The target is a WXG100 family type VII secretion target from Verrucomicrobiota: MSLAGQRSRIVGLTRELASHWERTRESWRDAQAQEFERKYLEEIHSGVSAAIAAMDQIDKQISKLRNDCG

The starting antibody Fv, numbered sequentially along each chain, is: VH: EVQLQESGPSLVKPSQTLSLTCSVTGDSITSGYWNWIRKFPGNKLEYMGYINYRGGTAYNPSLESRISITRDTSKNQYYLQLNSVTTEDTATYFCARLPPFSPTMYWGQGTTLTVSS VL: QAVVTQESALTTSPGETVTLTCRSSTGTVASKYFANWVQEKPDHLFTGLIGGDGIREPGVPARFSGSLIGDKAALTITGAQTEDEAIYFCALERFGRFVFGGGTKLTVL

This is the structural model for those sequences.
Amino acid sequence: MSLAGQRSRIVGLTRELASHWERTRESWRDAQAQEFERKYLEEIHSGVSAAIAAMDQIDKQISKLRNDCG
Amino acid sequence: EVQLQESGPSLVKPSQTLSLTCSVTGDSITSGYWNWIRKFPGNKLEYMGYINYRGGTAYNPSLESRISITRDTSKNQYYLQLNSVTTEDTATYFCARLPPFSPTMYWGQGTTLTVSS
Amino acid sequence: QAVVTQESALTTSPGETVTLTCRSSTGTVASKYFANWVQEKPDHLFTGLIGGDGIREPGVPARFSGSLIGDKAALTITGAQTEDEAIYFCALERFGRFVFGGGTKLTVL
Repeated sequence: MSLAGQRSRIVGLTRELASHWERTRESWRDAQAQEFERKYLEEIHSGVSAAIAAMDQIDKQISKLRNDCG
Repeated sequence: EVQLQESGPSLVKPSQTLSLTCSVTGDSITSGYWNWIRKFPGNKLEYMGYINYRGGTAYNPSLESRISITRDTSKNQYYLQLNSVTTEDTATYFCARLPPFSPTMYWGQGTTLTVSS
Repeated sequence: QAVVTQESALTTSPGETVTLTCRSSTGTVASKYFANWVQEKPDHLFTGLIGGDGIREPGVPARFSGSLIGDKAALTITGAQTEDEAIYFCALERFGRFVFGGGTKLTVL
């Protein structure tokens, strides 16, 4: 399985998490809900975004090595 | 393959409510996220909001006081209402299937709506 | 609340490599957003190019690639063609919500 396939999977899971959170927010909107979103959910998205960038960089280096060695 | 088609009036008077329909074929609107986007004269795009597979909605904060997105699952259609329109709401309106639940974007062909007396 | 900034216009020639950029007022794109790229051709023909996972959408020519470079997202067209003349929007995605950039008008002469 390529790093591109792994990027798609983790992006998909993050989007599912976002959809579940939207459902929860319909009934949980107090200061604790806002803190949970800010402290945990937004940090998860940021972590995934950083991982996507790293995987993209690794894929580009692997592709360069394959072309150079080809 | 998913197809989306916008329909509705091309002209609305100021202070009235803009109402548009998106008809979806090739997938059920109970599966995915279904969006409204508009393009102003001058080519600026504005994301308006979505309705998701469970009927949950989220809106652009700048529109939140005026916007409503609803659906009819038996017709496989979703709808845009924008209240109290002004000439600044003149735009081409697009329905689209975007993430989450779709890595591939599907856009309607757009419908131009003019707000004028 | 984020403002997403793109070059307003770029000019290139057939066969040249051109890079369009996209940045956010709220920080580094790579650490906050999934970056999506969309092409608009006349008459309101919108086509997704690069998804939030950095992968080309089906049917998109291989000359299009997306990357995340420092504080911005980039769309690179390697060997531009006259049919690539279009408006290119970056769409930054965070937690199910999208903010579009102002679009870059690419002219190919």

Every structure and outcome here comes from computer prediction, with nothing measured in a lab.

The first mutant changes L:glycine 52 to tyrosine and L:glutamate 93 to alanine (L: and H: mark the light and heavy chains; target residues have no prefix). L:Gly52 grazes Val11, Arg15 and Ile52, while L:Glu93 forms a salt bridge with Arg15 and a backbone hydrogen bond to His45. The pair is predicted to be harmful, so the starting design remains the template, the best design so far. No reliable pose emerges; lost charge pairing or crowding by tyrosine could be responsible.

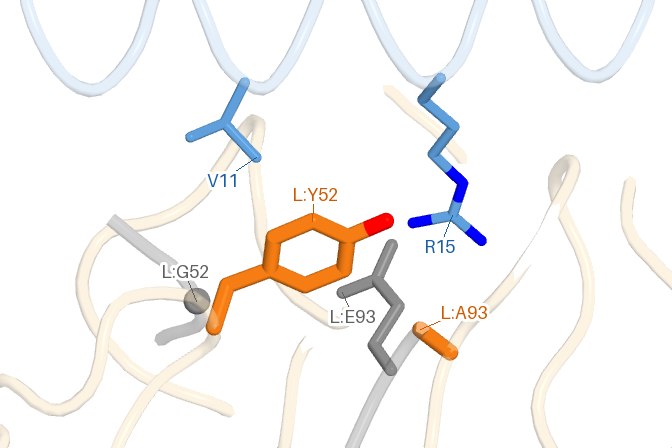
L:Glycine 52 to tyrosine and L:glutamate 93 to alanine near Val11 and Arg15, with old side chains gray, new ones orange and target residues blue. Dashes in these pictures mark polar contacts in a single prediction; the text follows the consensus of the predictions, so the two can differ.

Next, H:threonine 57 to arginine accompanies L:arginine 94 to asparagine. H:Thr57 brushes Glu22, while L:Arg94 lies against His45 and hydrogen-bonds to Ser46 and the Glu42 backbone. Predicted affinity decreases. The pose is uncertain, but asparagine may be too short to reach arginine's partners, and the heavy-chain mutation may also contribute.

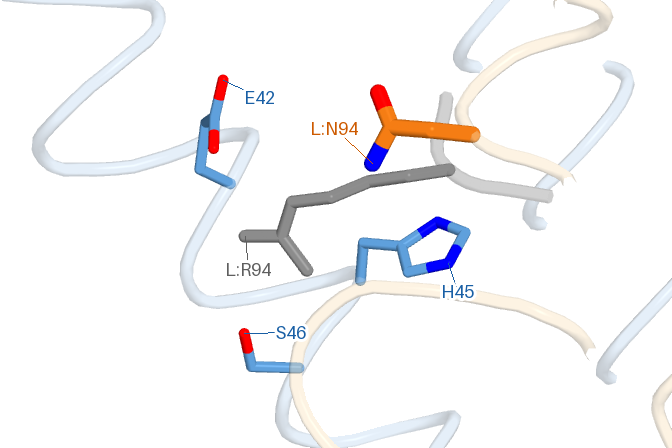
L:Arginine 94 to asparagine, overlaid on the template's pose beside Glu42, His45 and Ser46.

Changing L:phenylalanine 34 to tyrosine adds a hydroxyl to a ring nestled among Val11, Thr14, His45, Val48 and Ser49. By the model, this mutant is less likely to bind. It cannot be placed confidently, perhaps because this largely nonpolar patch has little room for a hydroxyl.

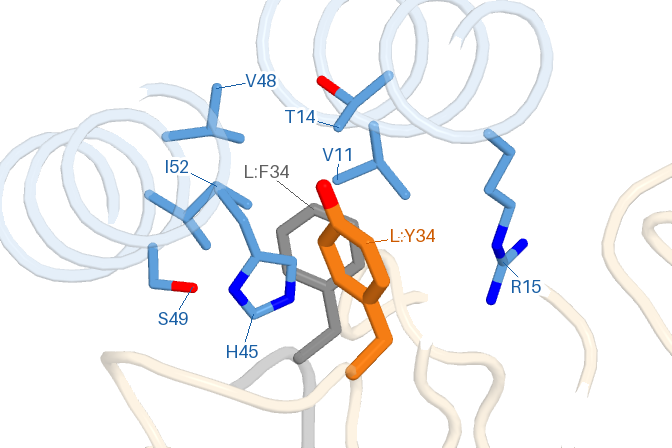
L:Phenylalanine 34 to tyrosine among Val11, Thr14, His45 and Val48.

The same substitution, L:phenylalanine 95 to tyrosine, alters a residue that contacts Ala18, Trp21, Leu41 and His45 and hydrogen-bonds to His45 through its backbone. The predicted effect is negative. With no dependable pose, one plausible cause is the cost of burying a larger, more polar ring among hydrophobic neighbors.

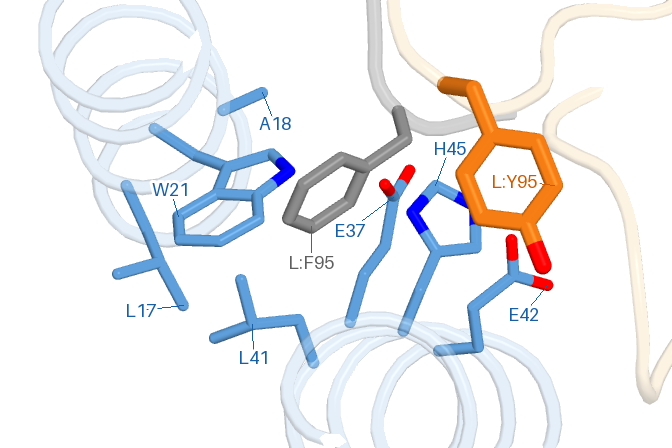
L:Phenylalanine 95 to tyrosine, overlaid on the template's pose near Ala18, Trp21, Leu41 and His45.

H:Tyrosine 50 to aspartate replaces a residue with no consistent target contact. The mutant is inferior by the score, and its placement is unresolved. Contacts do not explain this, although the new carboxylate might repel nearby Glu22.

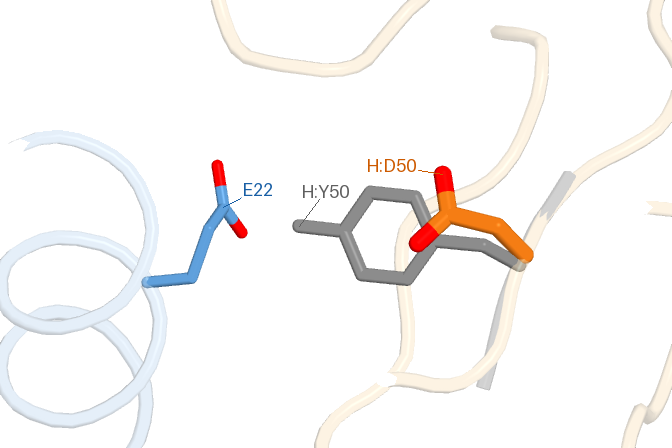
H:Tyrosine 50 to aspartate, overlaid on the template's pose near Glu22.

Two rings are removed by L:tyrosine 33 to glycine and L:phenylalanine 95 to glycine. The L:Tyr33 backbone hydrogen-bonds to Ser49, and L:Phe95 sits against Ala18, Trp21, Leu41 and His45. Together the mutations are predicted to be harmful. No clear pose results; the glycines probably sacrifice packing and loosen their loops, though their separate effects are unknown.

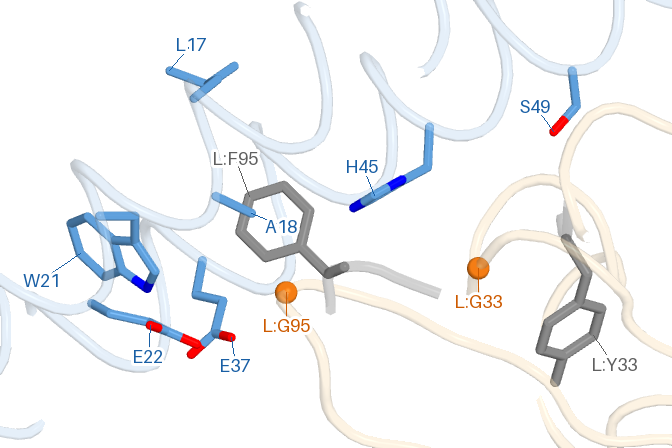
L:Tyrosine 33 to glycine and L:phenylalanine 95 to glycine, with Ala18, Trp21, His45 and Ser49.

L:Phenylalanine 34 to isoleucine puts a branched hydrocarbon where the ring meets Val11, Val48 and their neighbors. Predicted affinity decreases, and the model finds no convincing arrangement. Hydrophobicity alone seems insufficient here, suggesting that the ring's flat shape and reach matter.

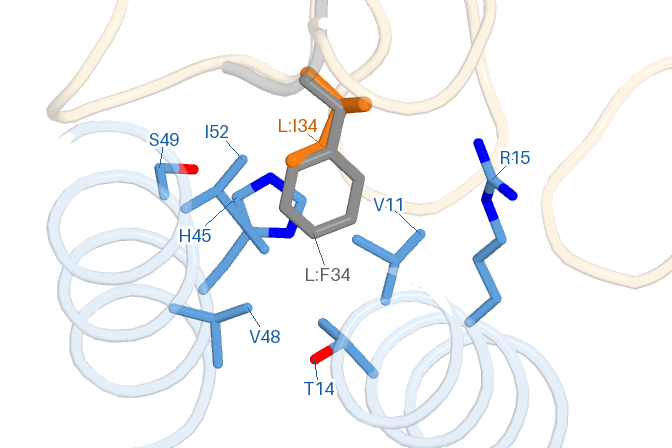
L:Phenylalanine 34 to isoleucine, overlaid on the template's pose among Val11, Thr14, His45 and Val48.

L:Lysine 32 to histidine changes a residue whose backbone hydrogen-bonds to His45. The mutation is predicted to be harmless but brings no gain, so it is not kept. Histidine only skims His45, Ser46 and Ser49, while H:Phe101 loses contact with Glu16 and L:Gly66 its hydrogen bond to Lys60. The lysine side chain apparently contributes little.

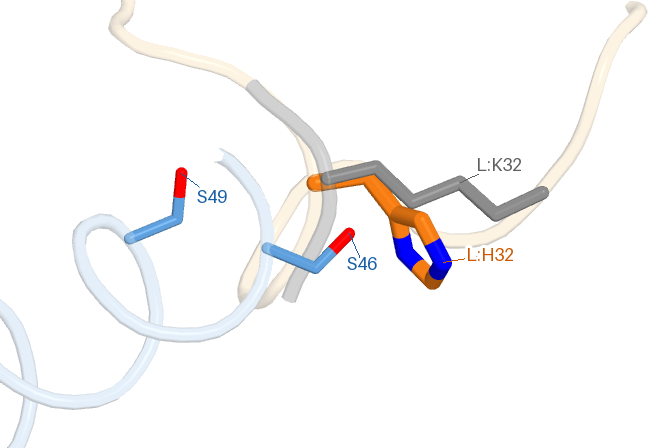
L:Lysine 32 to histidine beside Ser46 and Ser49.

L:Glycine 96 to leucine adds a side chain where the antibody scarcely reaches Ala18. Predicted affinity increases greatly, and this mutant becomes the template. Leucine packs against Arg15, Ala18 and Ser19, probably filling vacant space along the helix. Elsewhere, H:Tyr33 gains a hydrogen bond to Ser19 and H:Arg54 a salt bridge with Glu26. L:Phe95 loses contact with Ala18, and L:Arg97 no longer sits near the like-charged Arg25.

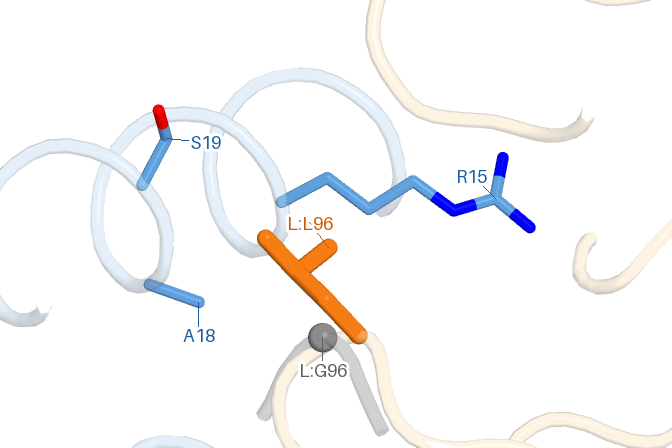
L:Glycine 96 to leucine beside Arg15, Ala18 and Ser19.

On this template, L:phenylalanine 34 to lysine replaces a ring touching Val11, Thr14, His45, Val48, Ser49 and Ile52. The predicted effect is strongly negative. No trustworthy pose remains, as might be expected when a charge must give up water to sit among valines and isoleucine.

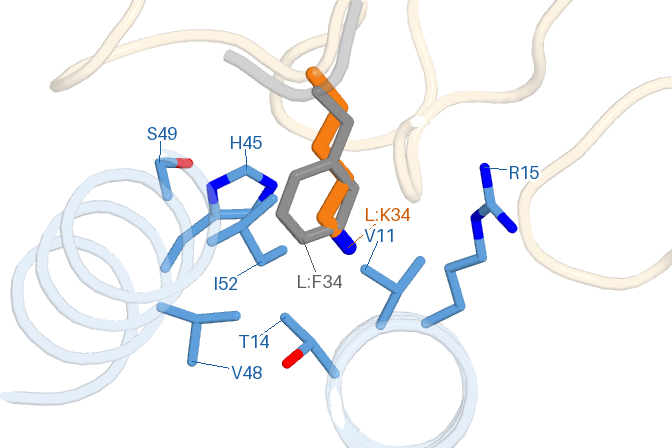
L:Phenylalanine 34 to lysine, overlaid on the template's pose among Val11, Val48 and Ile52.

H:Arginine 54 to tyrosine is paired with L:isoleucine 55 to asparagine. H:Arg54 forms a salt bridge with Glu26 but also lies against the positive Arg23, and L:Ile55 touches Ala4. The pair is predicted to be helpful, and both mutations join the template. H:Tyr54 rests on Arg23 and hydrogen-bonds to its backbone. L:Asn55 stays against Ala4, adding hydrogen bonds to that residue's backbone and to Arg7. Relief of repulsion, the new bonds or both may outweigh the lost salt bridge.

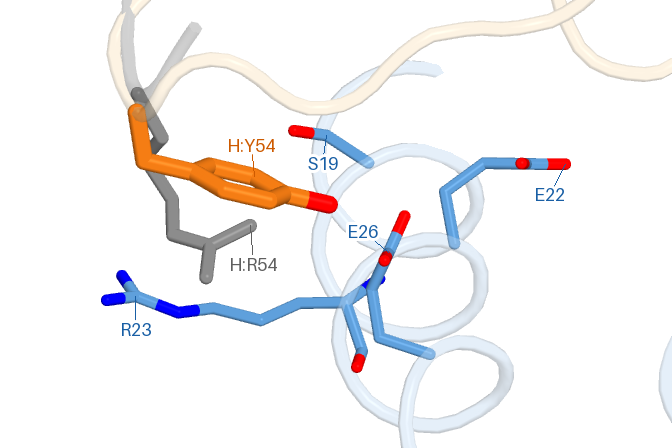
H:Arginine 54 to tyrosine near Ser19, Glu22, Arg23 and Glu26.

Another mutant combines H:tyrosine 50 to lysine with L:glutamate 93 to tyrosine. H:Tyr50 just reaches Glu22, while L:Glu93 pairs with Arg15 and bonds to His45 through its backbone. By the model, binding is far less likely, and the pose is undetermined. Losing the partner for Arg15 is a plausible cause, but lysine's share cannot be separated.

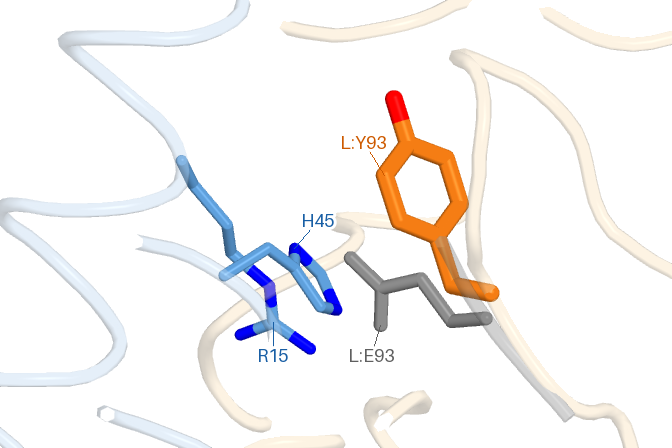
L:Glutamate 93 to tyrosine, overlaid on the template's pose near Arg15 and His45.

H:Tyrosine 50 to proline, on its own, removes the ring that brushes Glu22. Predicted affinity is about the same, and the template keeps its tyrosine. Proline makes no lasting target contact, and L:Arg97 loses its salt bridge with Glu22. The ring thus seems dispensable, suggesting that the earlier penalty came from aspartate itself.

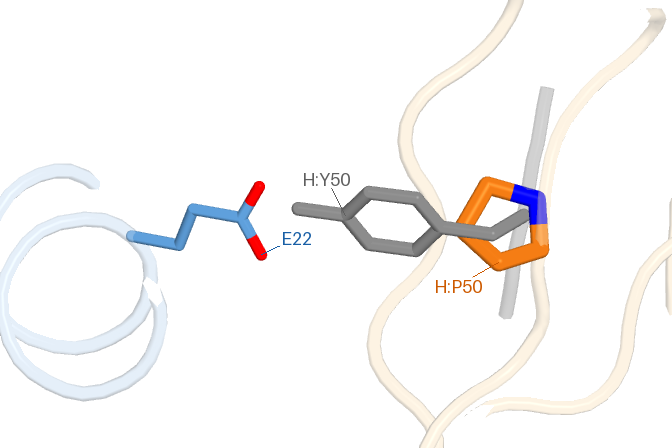
H:Tyrosine 50 to proline near Glu22.

H:Proline 99 to phenylalanine comes with L:glycine 52 to serine. The proline rests against Arg15, and the glycine lightly touches Val11 and Arg15. This mutant is far inferior by the score. Yet H:Phe99 still meets Arg15, L:Ser52 hydrogen-bonds to it, and H:Tyr54 gains a bond to the Ser19 backbone. L:Asn55 trades its Ala4 hydrogen bond for one to Ser8, and L:Arg97 approaches Arg25. These contacts hardly explain so large a drop; repulsion from Arg25 or strain around Arg15 may contribute.

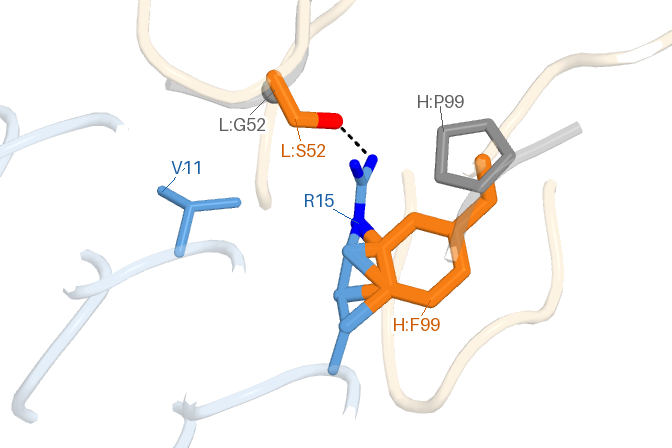
H:Proline 99 to phenylalanine and L:glycine 52 to serine, with Val11 and Arg15.

H:Tyrosine 33 to tryptophan enlarges a residue that both touches and hydrogen-bonds to Ser19. The mutation is predicted to be harmful. Tryptophan contacts Ser19 and Glu22 but lacks the hydrogen bond. H:Tyr54 gains contact with Glu26, while H:Phe101 leaves Glu16 and L:Arg97 nears Arg25. A well-placed hydroxyl seems more valuable here than extra surface.

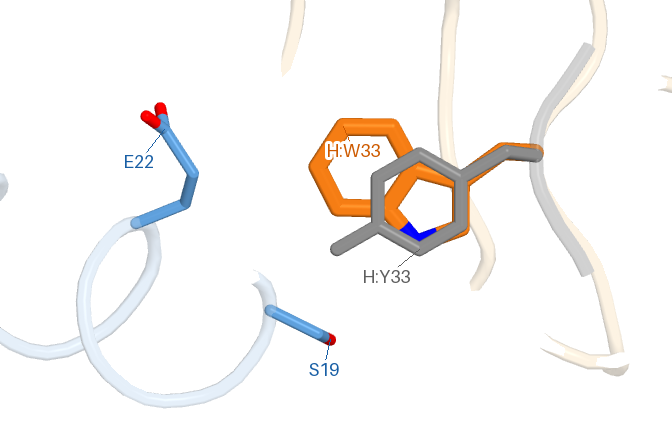
H:Tyrosine 33 to tryptophan beside Ser19 and Glu22.

L:Phenylalanine 95 to leucine trims a side chain that now touches Ala18, Leu41, Glu42 and His45. The result is superior by the score and becomes the template. Leucine keeps all but the Ala18 contact and forms a backbone hydrogen bond to His45. The backbones of L:Val29 and L:Ala30 gain bonds to Ser49, and H:Tyr54 reaches Glu26. A smaller side chain that is still hydrophobic may let the neighboring loops settle closer.

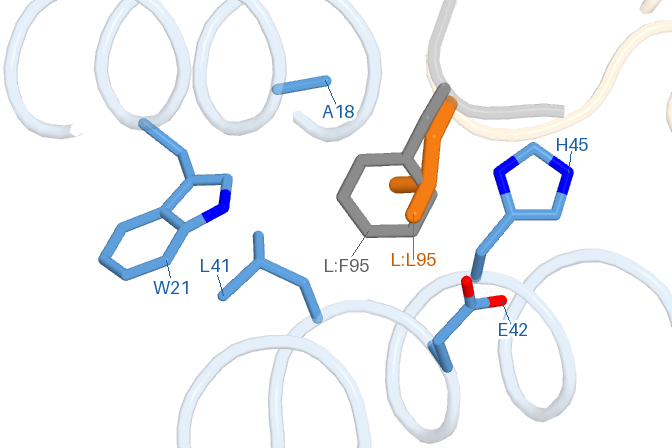
L:Phenylalanine 95 to leucine among Ala18, Trp21, Leu41, Glu42 and His45.

L:Phenylalanine 34 to valine likewise shrinks a side chain, this one facing Val11, Thr14, His45, Val48 and Ser49. Predicted affinity decreases sharply. The model settles on no pose, and valine is probably too short to span this patch.

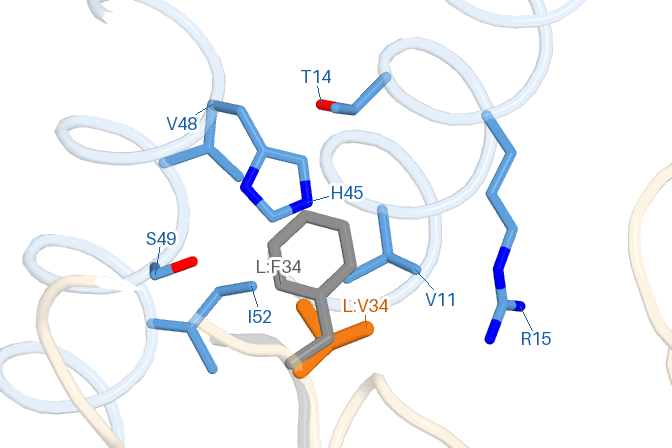
L:Phenylalanine 34 to valine among Val11, Thr14, His45 and Val48.

L:Phenylalanine 34 to asparagine is combined with L:leucine 96 to tyrosine. The ring occupies the patch around Val11 and Val48, while the leucine lies along Arg15, Ala18 and Ser19. The combination is predicted to be very harmful and yields no reliable structure. Asparagine probably suits the nonpolar patch poorly, and tyrosine may be too bulky, but neither is tested alone.

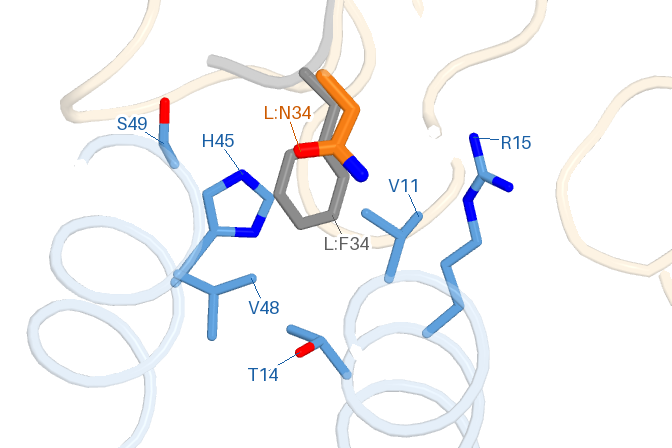
L:Phenylalanine 34 to asparagine, overlaid on the template's pose among Val11, Thr14, His45 and Val48.

The best design carries L:glycine 96 to leucine, H:arginine 54 to tyrosine, L:isoleucine 55 to asparagine and L:phenylalanine 95 to leucine. Its interface is confidently predicted, and by the model it is far more likely to bind than the starting antibody.

Its sequence is: VH: EVQLQESGPSLVKPSQTLSLTCSVTGDSITSGYWNWIRKFPGNKLEYMGYINYYGGTAYNPSLESRISITRDTSKNQYYLQLNSVTTEDTATYFCARLPPFSPTMYWGQGTTLTVSS VL: QAVVTQESALTTSPGETVTLTCRSSTGTVASKYFANWVQEKPDHLFTGLIGGDGNREPGVPARFSGSLIGDKAALTITGAQTEDEAIYFCALERLLRFVFGGGTKLTVL

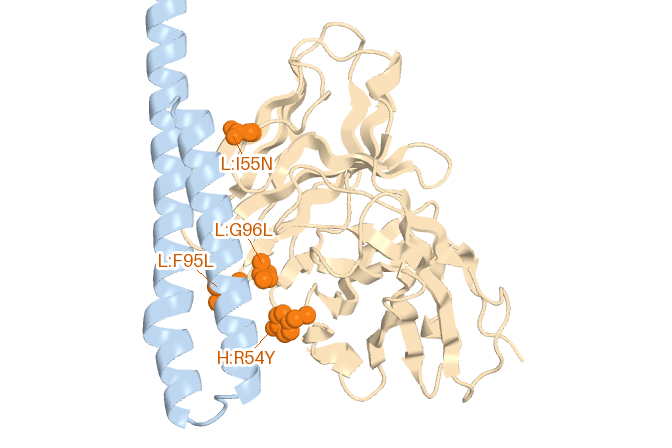
The final complex, with the target pale blue, the antibody pale orange and the mutated side chains as orange spheres.

Against this helical target, the predictions favor a closely fitted hydrophobic center: L:Phe34 against Val11, Thr14, His45 and Val48, L:Leu95 against Leu41, Glu42 and His45, and L:Leu96 along Arg15, Ala18 and Ser19. Around it they favor polar partners, with the H:Tyr33 hydroxyl at Ser19 and light-chain backbone bonds to His45 and Ser49. Evidence from paired mutations also supports an acidic L:Glu93 for Arg15, a long L:Arg94 for Glu42 and Ser46, and neutral hydrogen-bonding residues at H:54 and L:55, beside Arg23 and Arg7 respectively.

The predictions disfavor every tested replacement of L:Phe34, along with tyrosine at L:95, tryptophan at H:33 and aspartate at H:50. Less certainly, they argue against added bulk at L:52 and H:99 near Arg15, and against stripping L:33 and L:95 to glycine.